# Shaping a minibinder for a FeoA-like protein

Target, a bacterial ferrous iron transporter FeoA-like domain-containing protein: MKINEFDVGDLCIFKGYHHKNDYAMNLSSIGLLPGTLCKVLAYSPFKDMLQIEFRGNCVALRQKEVDGLVFEDYQL

Starting binder, 74 residues: PAARAAALASLSPEEREAFVRNLRWLGEERREGPIFLPFGSEEDALRYIEVHEAEGLEGLELRFDPERMILVFQ

The predicted pose of the binder on its target:
Amino acid sequence: MKINEFDVGDLCIFKGYHHKNDYAMNLSSIGLLPGTLCKVLAYSPFKDMLQIEFRGNCVALRQKEVDGLVFEDYQL
Amino acid sequence: PAARAAALASLSPEEREAFVRNLRWLGEERREGPIFLPFGSEEDALRYIEVHEAEGLEGLELRFDPERMILVFQ
């Protein structure tokens, strides 16, 4: 699933990316690795950005850059 | 200053408006800790830095970490 398919408050697991690029590599350097649990915190008013939390960090993502990232529903 | 003017000039009016709107939103979405905004390139990060500086967004402190290629907002 893409991150924009989740609602505020949803939990998801980062699974990887379809296309390796410098953006994805930089995300890995701040701790977004396959298997990382994420929580959707907020969407910007025009939904061109969102904020997620992982590993205790709040990270803002631009929708145009995260299209290649793959997420999965977190099931308890 | 010339590099900063070039970074701003590289944005369409629509892109600049979106940057300003999103920077203001980041300042309004107060968190207990900093907000990290990653980039794929320093050029793209500079556009955000220059818009933040040009717009005089008080109350939103900005730091660039070029080693991790992130902007840190507080």

The target site combines a strand carrying Cys58, Val59, Ala60 and Arg62, a patch running from Ala42 to Gln51, and a helix bearing Tyr23, Asn26, Leu27, Ser29 and Ile30. All structures and outcomes here are computed predictions, with no laboratory measurement behind them.

Each design makes substitutions in the incumbent, the best binder so far. Substituted positions always belong to the binder.

## 1. Phe36Tyr

Phe36, on the binder's first strand, rests against target Asn57 and Val59 and pairs its backbone with Cys58 and Ala60. Does Phe36Tyr bind less or more avidly than the incumbent?

Result: About equally avidly, by prediction, so it is not kept. Tyrosine makes the same contacts, and backbone pairing presumably has little use for an added hydroxyl.

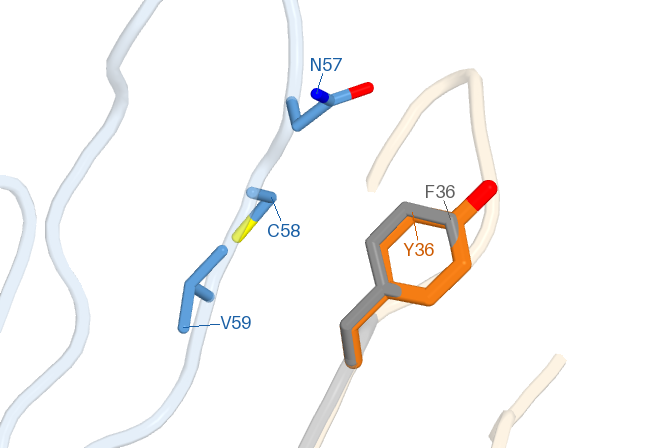
Phe36Tyr beside target Asn57, Cys58 and Val59, with the old side chain gray, the new one orange and the target blue. Here and below, any dashes link polar atoms that lie close in one sampled model; the text follows the consensus of the predictions, so the two can differ.

## 2. Arg21Glu + Leu26Phe + Glu29Trp + Leu37Ser

In helix 2, Arg21 touches target Phe46 and forms a salt bridge with Asp48, while Leu26 and Glu29 skim the surface near target Gln51. Strand residue Leu37 lies on target Met49 and Ala60. Would these substitutions change binding?

Result: Yes, predicted binding is far weaker, and the incumbent stays. No reliable pose emerges. Charge reversal near target Asp48, added bulk and lost hydrophobic packing are all possible causes.

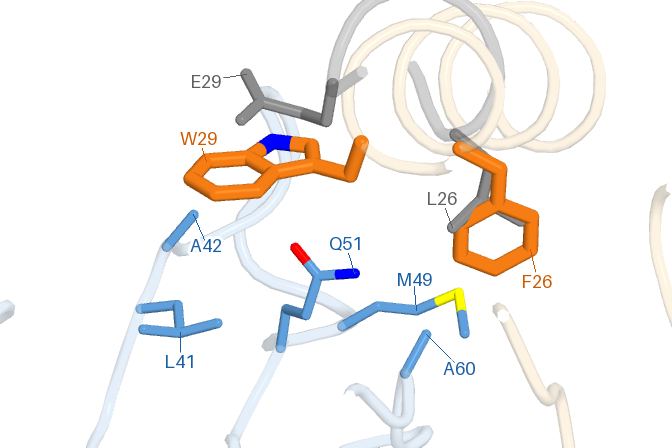
Glu29Trp and Leu26Phe with target Leu41, Ala42, Met49, Gln51 and Ala60.

## 3. Leu37Asp + Gly40Leu + Tyr48Phe + Arg68Lys

Leu37 covers target Met49 and Ala60, and loop residue Gly40 grazes target Tyr23 and Glu65. Tyr48, in helix 3, meets target Arg62; loop residue Arg68 meets target Ile30. Would this set disrupt binding?

Result: Yes, predicted binding falls, and the set is dropped. Asp37 leaves target Met49 and forms a salt bridge with Arg62, which binder Asp44 loses. Leu40 gains packing, Phe48 scarcely reaches Arg62, and Lys68 makes a backbone hydrogen bond to target Asn26. Trading hydrophobic contact for a relocated salt bridge may be costly, though no substitution is isolated.

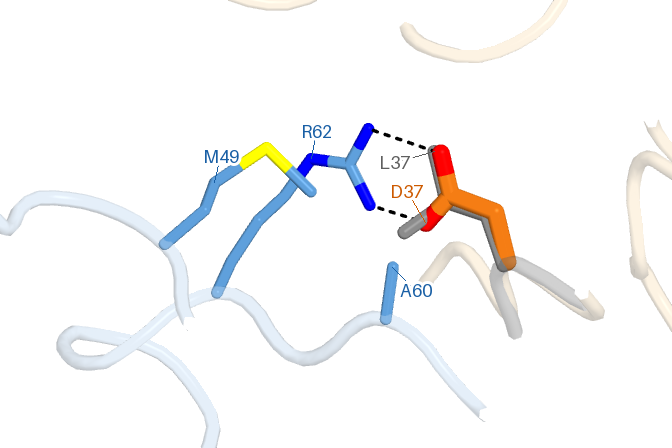
Leu37Asp with target Met49, Ala60 and Arg62.

## 4. Gly27Ala + Glu32Arg + Leu60Phe

Gly27 and Glu32 in helix 2, and Leu60 in a loop, have no lasting target contact. What happens to binding in this variant?

Result: It likely stays put, and so does the incumbent. Arg32 brushes target Gln51, whose hydrogen bond passes from binder Arg31 to Glu29. Arg31 also leaves target Leu41 and Cys58, while binder Ile35 reaches Ala60. The gains and losses may cancel.

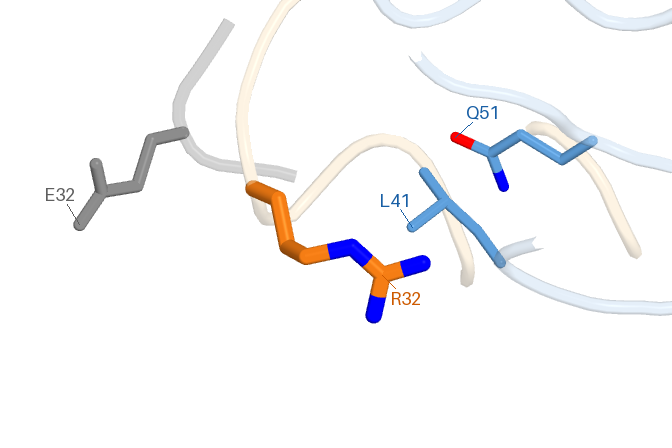
Glu32Arg near target Leu41 and Gln51.

## 5. Trp25Tyr + Ile35Phe + Phe39His

Trp25, in helix 2, spreads across target Ala42 to Pro45 and Met49 to Gln51. Strand residue Ile35 touches target Gln51 and Cys58; loop residue Phe39 leans on target Arg62. What verdict would you give these substitutions?

Result: Strongly unfavourable; predicted binding drops sharply, and none is kept. Tyr25 hydrogen-bonds to the target's Tyr43 backbone but packs only on Ser44 and Pro45. Phe35 lies on target Cys58 and Ala60, and His39 hydrogen-bonds to Arg62. Losing tryptophan's broad surface is a plausible but unisolated cause.

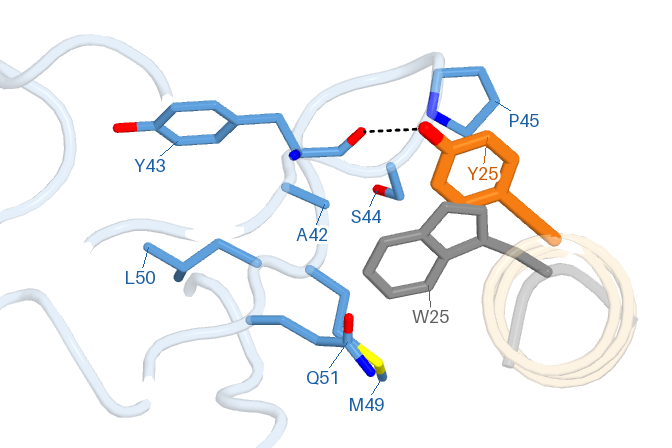
Trp25Tyr against target Ala42 to Pro45 and Met49 to Gln51.

## 6. Glu32Arg

Glu32, late in helix 2, has no steady target partner. Does Glu32Arg alone bind less or more avidly than the incumbent?

Result: About equally avidly in the prediction, so it is not adopted. Arg32 only skims target Leu41, Ala42 and Gln51. Binder Glu29 again takes over the Gln51 hydrogen bond as Arg31 withdraws, suggesting an even exchange.

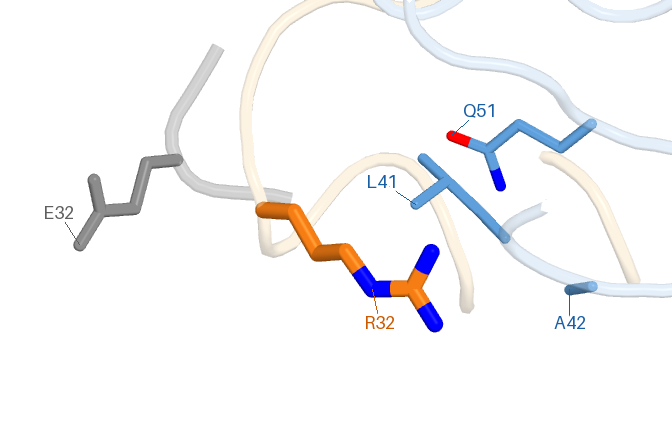
Glu32Arg with target Leu41, Ala42 and Gln51.

## 7. Phe19Val + Glu32Arg + Phe36Tyr

Phe19, in helix 2, just reaches target Arg62. Glu32 has no steady contact, and Phe36 pairs with the target strand. Would this combination change binding?

Result: Yes, predicted binding is stronger, and this becomes the incumbent. Val19 stays off the target, Tyr36 preserves the pairing, and binder Glu29 replaces Arg31 at target Gln51. The binder's Gly40 backbone now hydrogen-bonds to target Glu65, and Asp44 packs against Arg62. Glu32Arg and Phe36Tyr were each neutral alone, so either Phe19Val or the combination may be responsible.

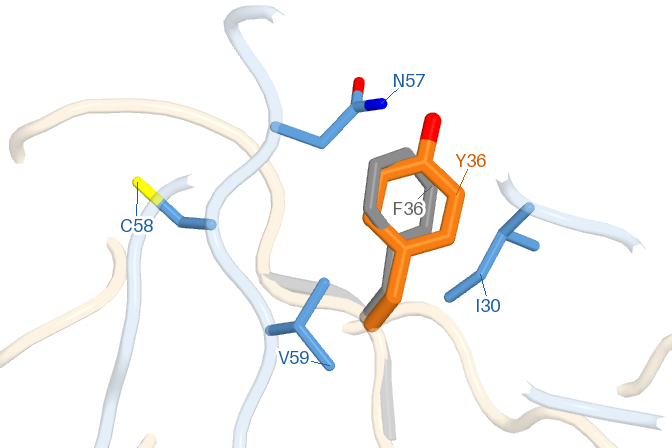
Phe36Tyr with target Ile30, Asn57, Cys58 and Val59.

## 8. Pro1Asn

Pro1, at the binder's amino terminus, makes no lasting target contact. Would Pro1Asn disrupt binding?

Result: No, it enhances predicted binding and is carried forward. Asn1 is also away from the target, so the contacts do not explain the gain.

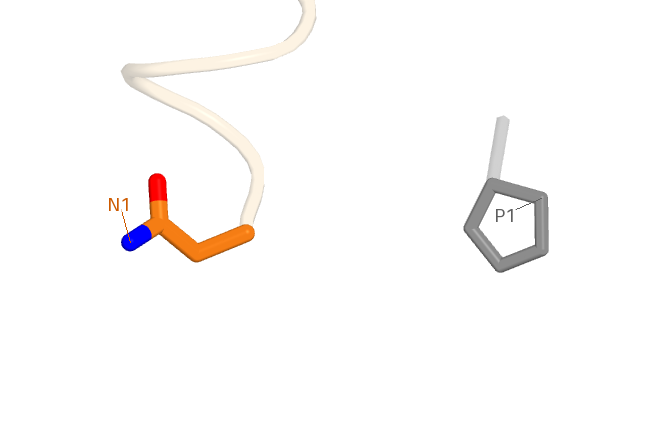
Pro1Asn, with the old binder laid onto the new pose and no target residue close enough to draw.

## 9. Met69Leu

Met69, on the binder's third strand, grazes target Asn26. What happens to binding with Met69Leu?

Result: It likely stays put, and the incumbent stands. Leucine touches Asn26 just as lightly, while binder Tyr36 slips off target Val59. This peripheral position seems to accept either hydrophobic side chain.

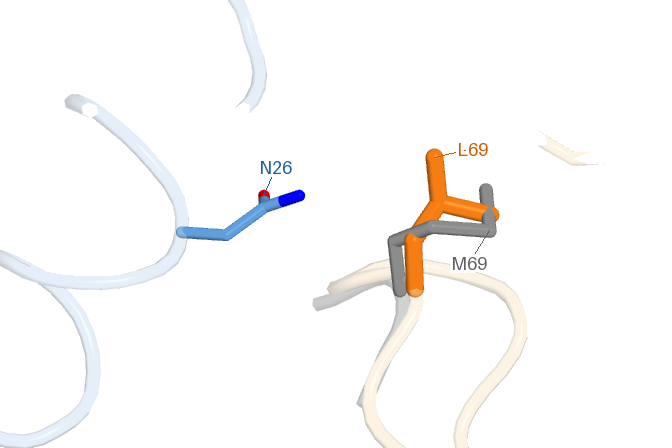
Met69Leu beside target Asn26.

## 10. Pro38Leu

Pro38, on the first strand, nestles among target Tyr23, Leu27 and Val59. What verdict would you give Pro38Leu?

Result: Unfavourable; predicted binding goes down, so proline stays. Leucine touches target Tyr23, Asn26, Leu27 and Ile30 but misses Val59, and binder Phe39 loses its backbone hydrogen bond to Asn26. Proline's compact, rigid ring probably fits this spot while holding the neighbouring backbone in place.

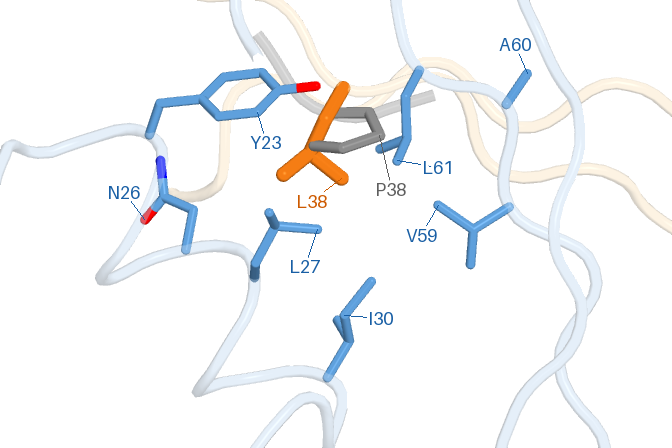
Pro38Leu among target Tyr23, Asn26, Leu27, Ile30 and Val59 to Leu61.

## 11. Arg31Lys + Arg47Ala + Leu60Phe + Met69Leu

In the incumbent, Arg31 (helix 2), Arg47 (helix 3) and Leu60 (a loop) lack steady target contacts, and Met69 brushes target Asn26. Does this variant bind less or more avidly?

Result: More avidly, by prediction, and it becomes the incumbent. The new side chains add no contacts. Elsewhere, binder Leu26 settles onto target Ala60, while Trp25 leaves target Ala42 and Tyr36 leaves Val59. The benefit may be indirect and cannot be assigned to one substitution, although Met69Leu alone was neutral.

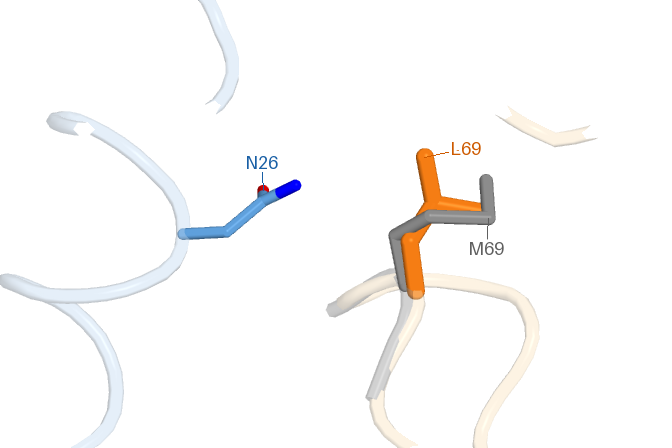
Met69Leu next to target Asn26.

## 12. Pro38Asp

Pro38 sits against target Tyr23, Leu27 and Val59. Would Pro38Asp leave the binder binding any differently?

Result: Yes, far more weakly in the prediction, and it is discarded. Aspartate touches target Tyr23, Asn26 and Leu27 but, like leucine, misses Val59. Binder Leu26, Tyr48 and Arg68 also lose contacts. Placing a charge in this largely hydrophobic spot probably compounds the loss of proline's shape.

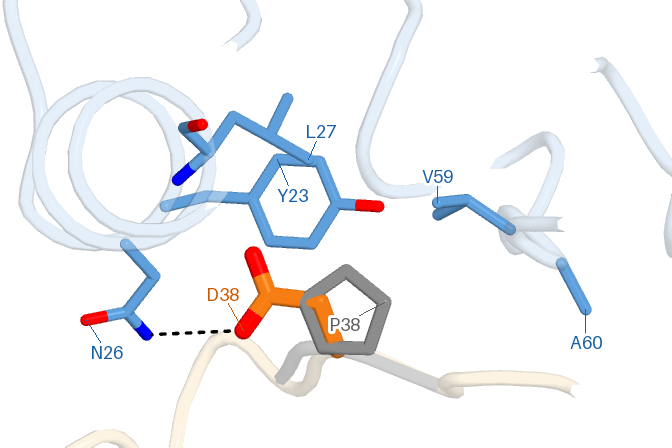
Pro38Asp with target Tyr23, Asn26, Leu27, Val59 and Ala60.

## 13. Phe39Thr + Tyr48Trp + Leu69Ile

Phe39 and Tyr48 both rest on target Arg62, and Phe39's backbone hydrogen-bonds to target Asn26, which Leu69 grazes. Would these substitutions disrupt binding?

Result: Yes, predicted binding weakens, and the incumbent remains. Thr39 keeps the backbone bond, Trp48 moves to target Met49, and Ile69 packs on Asn26. Positions 39, 44 and 48 all stop packing on target Arg62. Aromatic rings suit arginine's flat, charged group, so uncovering it may explain the combined loss.

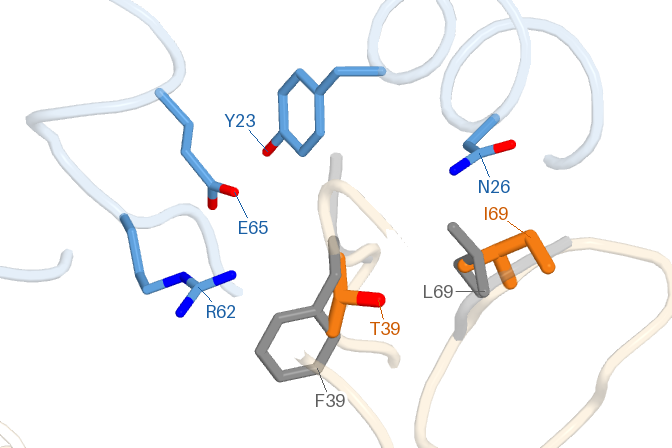
Phe39Thr and Leu69Ile with target Tyr23, Asn26, Arg62 and Glu65.

## 14. Arg30Ala + His52Gly + Phe73Pro

Arg30 in helix 2, His52 in helix 3 and Phe73 in strand 3 have no steady target contact. What happens to binding in this variant?

Result: It likely falls steeply, and nothing is kept. The new residues remain off the target, yet binder Arg68 loses target Asn26 and Ser29, and Leu26 loses Ala60. Glycine tends to destabilise helices and proline interrupts strand hydrogen bonding, so the binder's fold may suffer.

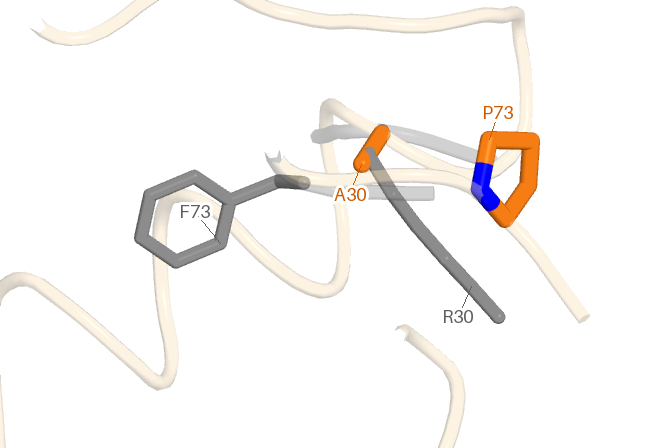
Arg30Ala and Phe73Pro, with no target residue close enough to draw.

## 15. Arg21Tyr

In the incumbent, Arg21 of helix 2 lies against target Phe46. What verdict would you give Arg21Tyr?

Result: Unfavourable; predicted binding declines, and arginine stays. Tyrosine touches target Pro45 as well as Phe46, so lost packing does not explain it. A positive charge may be useful near target Asp48, even without the starting salt bridge.

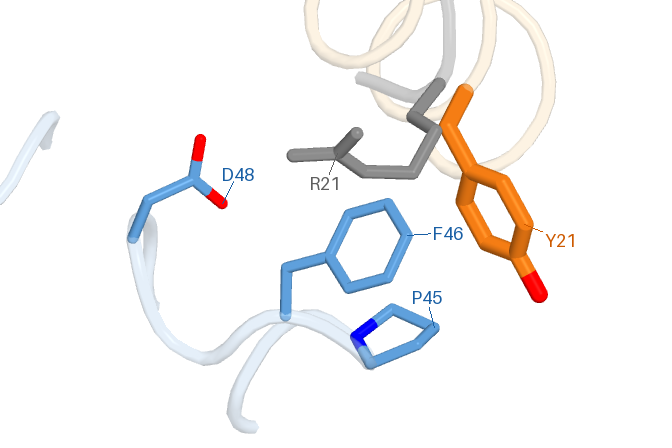
Arg21Tyr with target Pro45, Phe46 and Asp48.

## 16. Arg68Gln

Loop residue Arg68 now packs against target Ser29 and makes a backbone hydrogen bond to Asn26. Does Arg68Gln bind less or more avidly than the incumbent?

Result: Much less avidly, by prediction, so it is dropped. Glutamine keeps the backbone bond but loses Ser29. Binder Asn22, Leu26 and Gly40 also lose contacts with target Asp48, Ala60 and Glu65, respectively. Arginine's reach or charge may steady the whole pose.

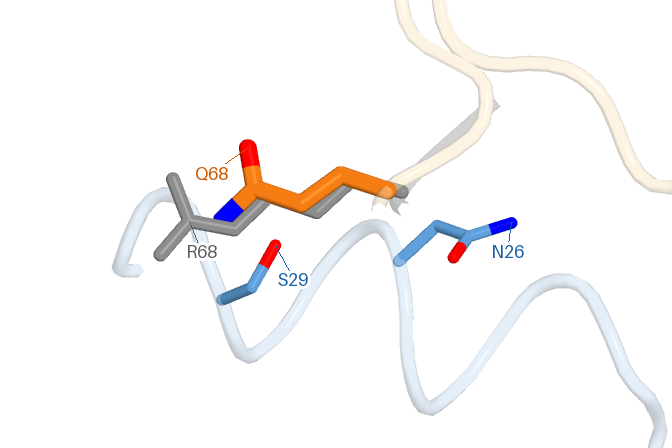
Arg68Gln with target Asn26 and Ser29.

## 17. Asn1Pro + Glu29Gln + Gly40Ala

Asn1 is off the target, Glu29 hydrogen-bonds to target Gln51, and Gly40's backbone bonds to target Glu65. Would these substitutions change binding?

Result: Yes, predicted binding is weaker, and the incumbent holds. Gln29 loses the hydrogen bond, while Ala40 keeps its own and packs on target Tyr23 and Glu65. Binder Leu26 and Tyr48 lose packing. Undoing the gain from design 8 could contribute, as could the lost Gln51 bond.

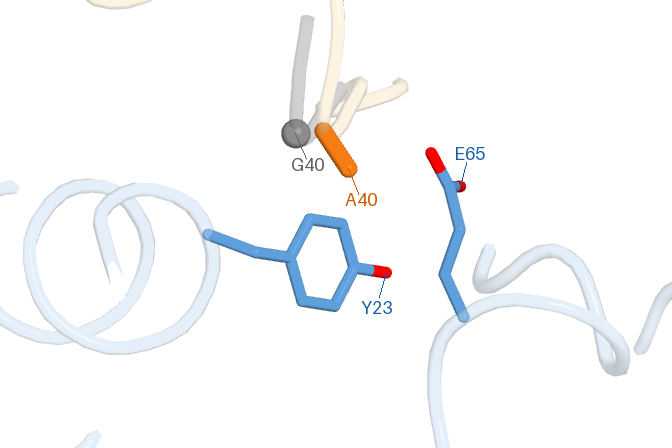
Gly40Ala with target Tyr23 and Glu65.

## 18. Pro38Ala + Tyr48Thr + Ile70Tyr

Pro38 meets target Tyr23, Leu27 and Val59, Tyr48 meets target Arg62, and Ile70 in strand 3 meets target Ile30. Would this set disrupt binding?

Result: Yes, predicted binding drops, and the set is not kept. Ala38 misses target Val59, though binder Tyr36 regains it. Thr48 leaves the target, and Tyr70 still touches Ile30. The smaller side chains at 38 and 48 are plausible causes, neither tested alone.

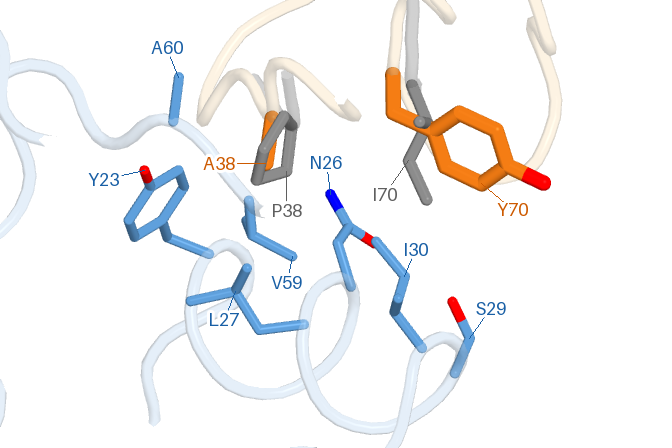
Pro38Ala and Ile70Tyr with target Tyr23, Asn26, Leu27, Ser29, Ile30, Val59 and Ala60.

## 19. Gly40Ser

Gly40 hydrogen-bonds through its loop backbone to target Glu65. What happens to binding with Gly40Ser?

Result: It likely stays put, so glycine remains. Serine keeps that bond, adds side-chain hydrogen bonding to Glu65 and packs on target Tyr23. Binder Tyr48 loses target Arg62, which may offset the gain.

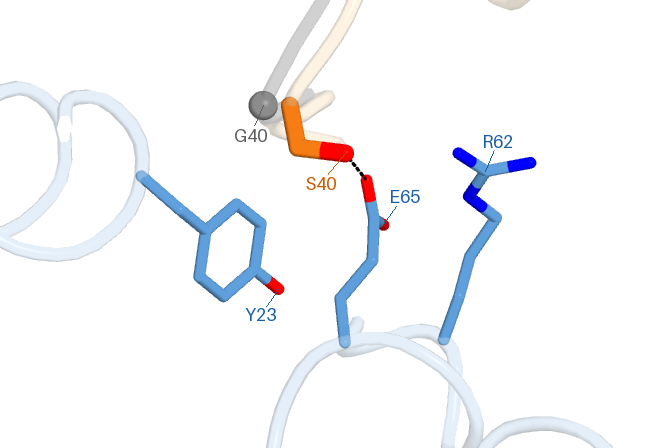
Gly40Ser with target Tyr23, Arg62 and Glu65.

## What this target wants from a binder

The best binder overall is design 11: NAARAAALASLSPEEREAVVRNLRWLGEERKRGPIYLPFGSEEDALAYIEVHEAEGLEGFELRFDPERLILVFQ

It carries Pro1Asn + Phe19Val + Arg31Lys + Glu32Arg + Phe36Tyr + Arg47Ala + Leu60Phe + Met69Leu. Its modelled interface is confident, and its predicted binding is far better than the starting binder's.

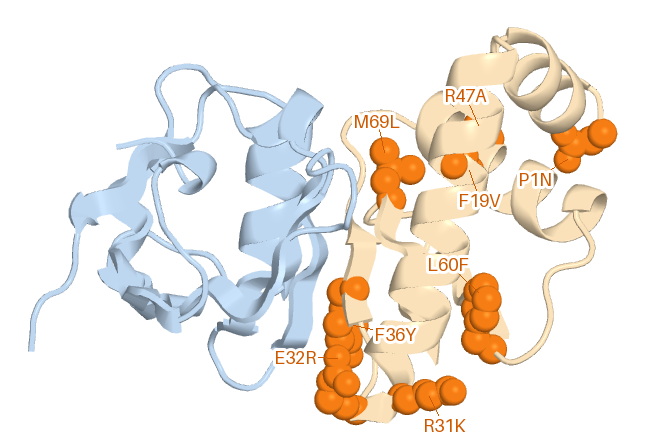
The final complex, with the target pale blue, the binder pale orange and side chains that differ from the start as orange spheres.

The predictions favor a binder strand that pairs with target Cys58 and Ala60 through position 36, where phenylalanine or tyrosine serves. Single substitutions most clearly support Pro38 against target Tyr23, Leu27 and Val59, Arg68 beside target Asn26 and Ser29, and Arg21 against target Phe46. Position 40, by target Glu65, accepts glycine or serine.

Less directly, from combined substitutions and modelled contacts, they favor a broad Trp25 over the target's Tyr43 to Leu50 patch, and hydrophobic Leu26 and Leu37 on target Met49 and Ala60. Aromatic Phe39 and Tyr48 join acidic Asp44 around target Arg62, while polar Asn22 and Glu29 hydrogen-bond to target Asp48 and Gln51.

The predictions argue against charge or extra bulk at 38 and against replacing the arginines at 21 and 68. More tentatively, they discourage polar residues at 37, uncovering target Arg62, and putting glycine or proline into the supporting helix and strand. The retained substitutions lie mostly outside the main contacts, so the predictions favor preserving that core while varying its surroundings.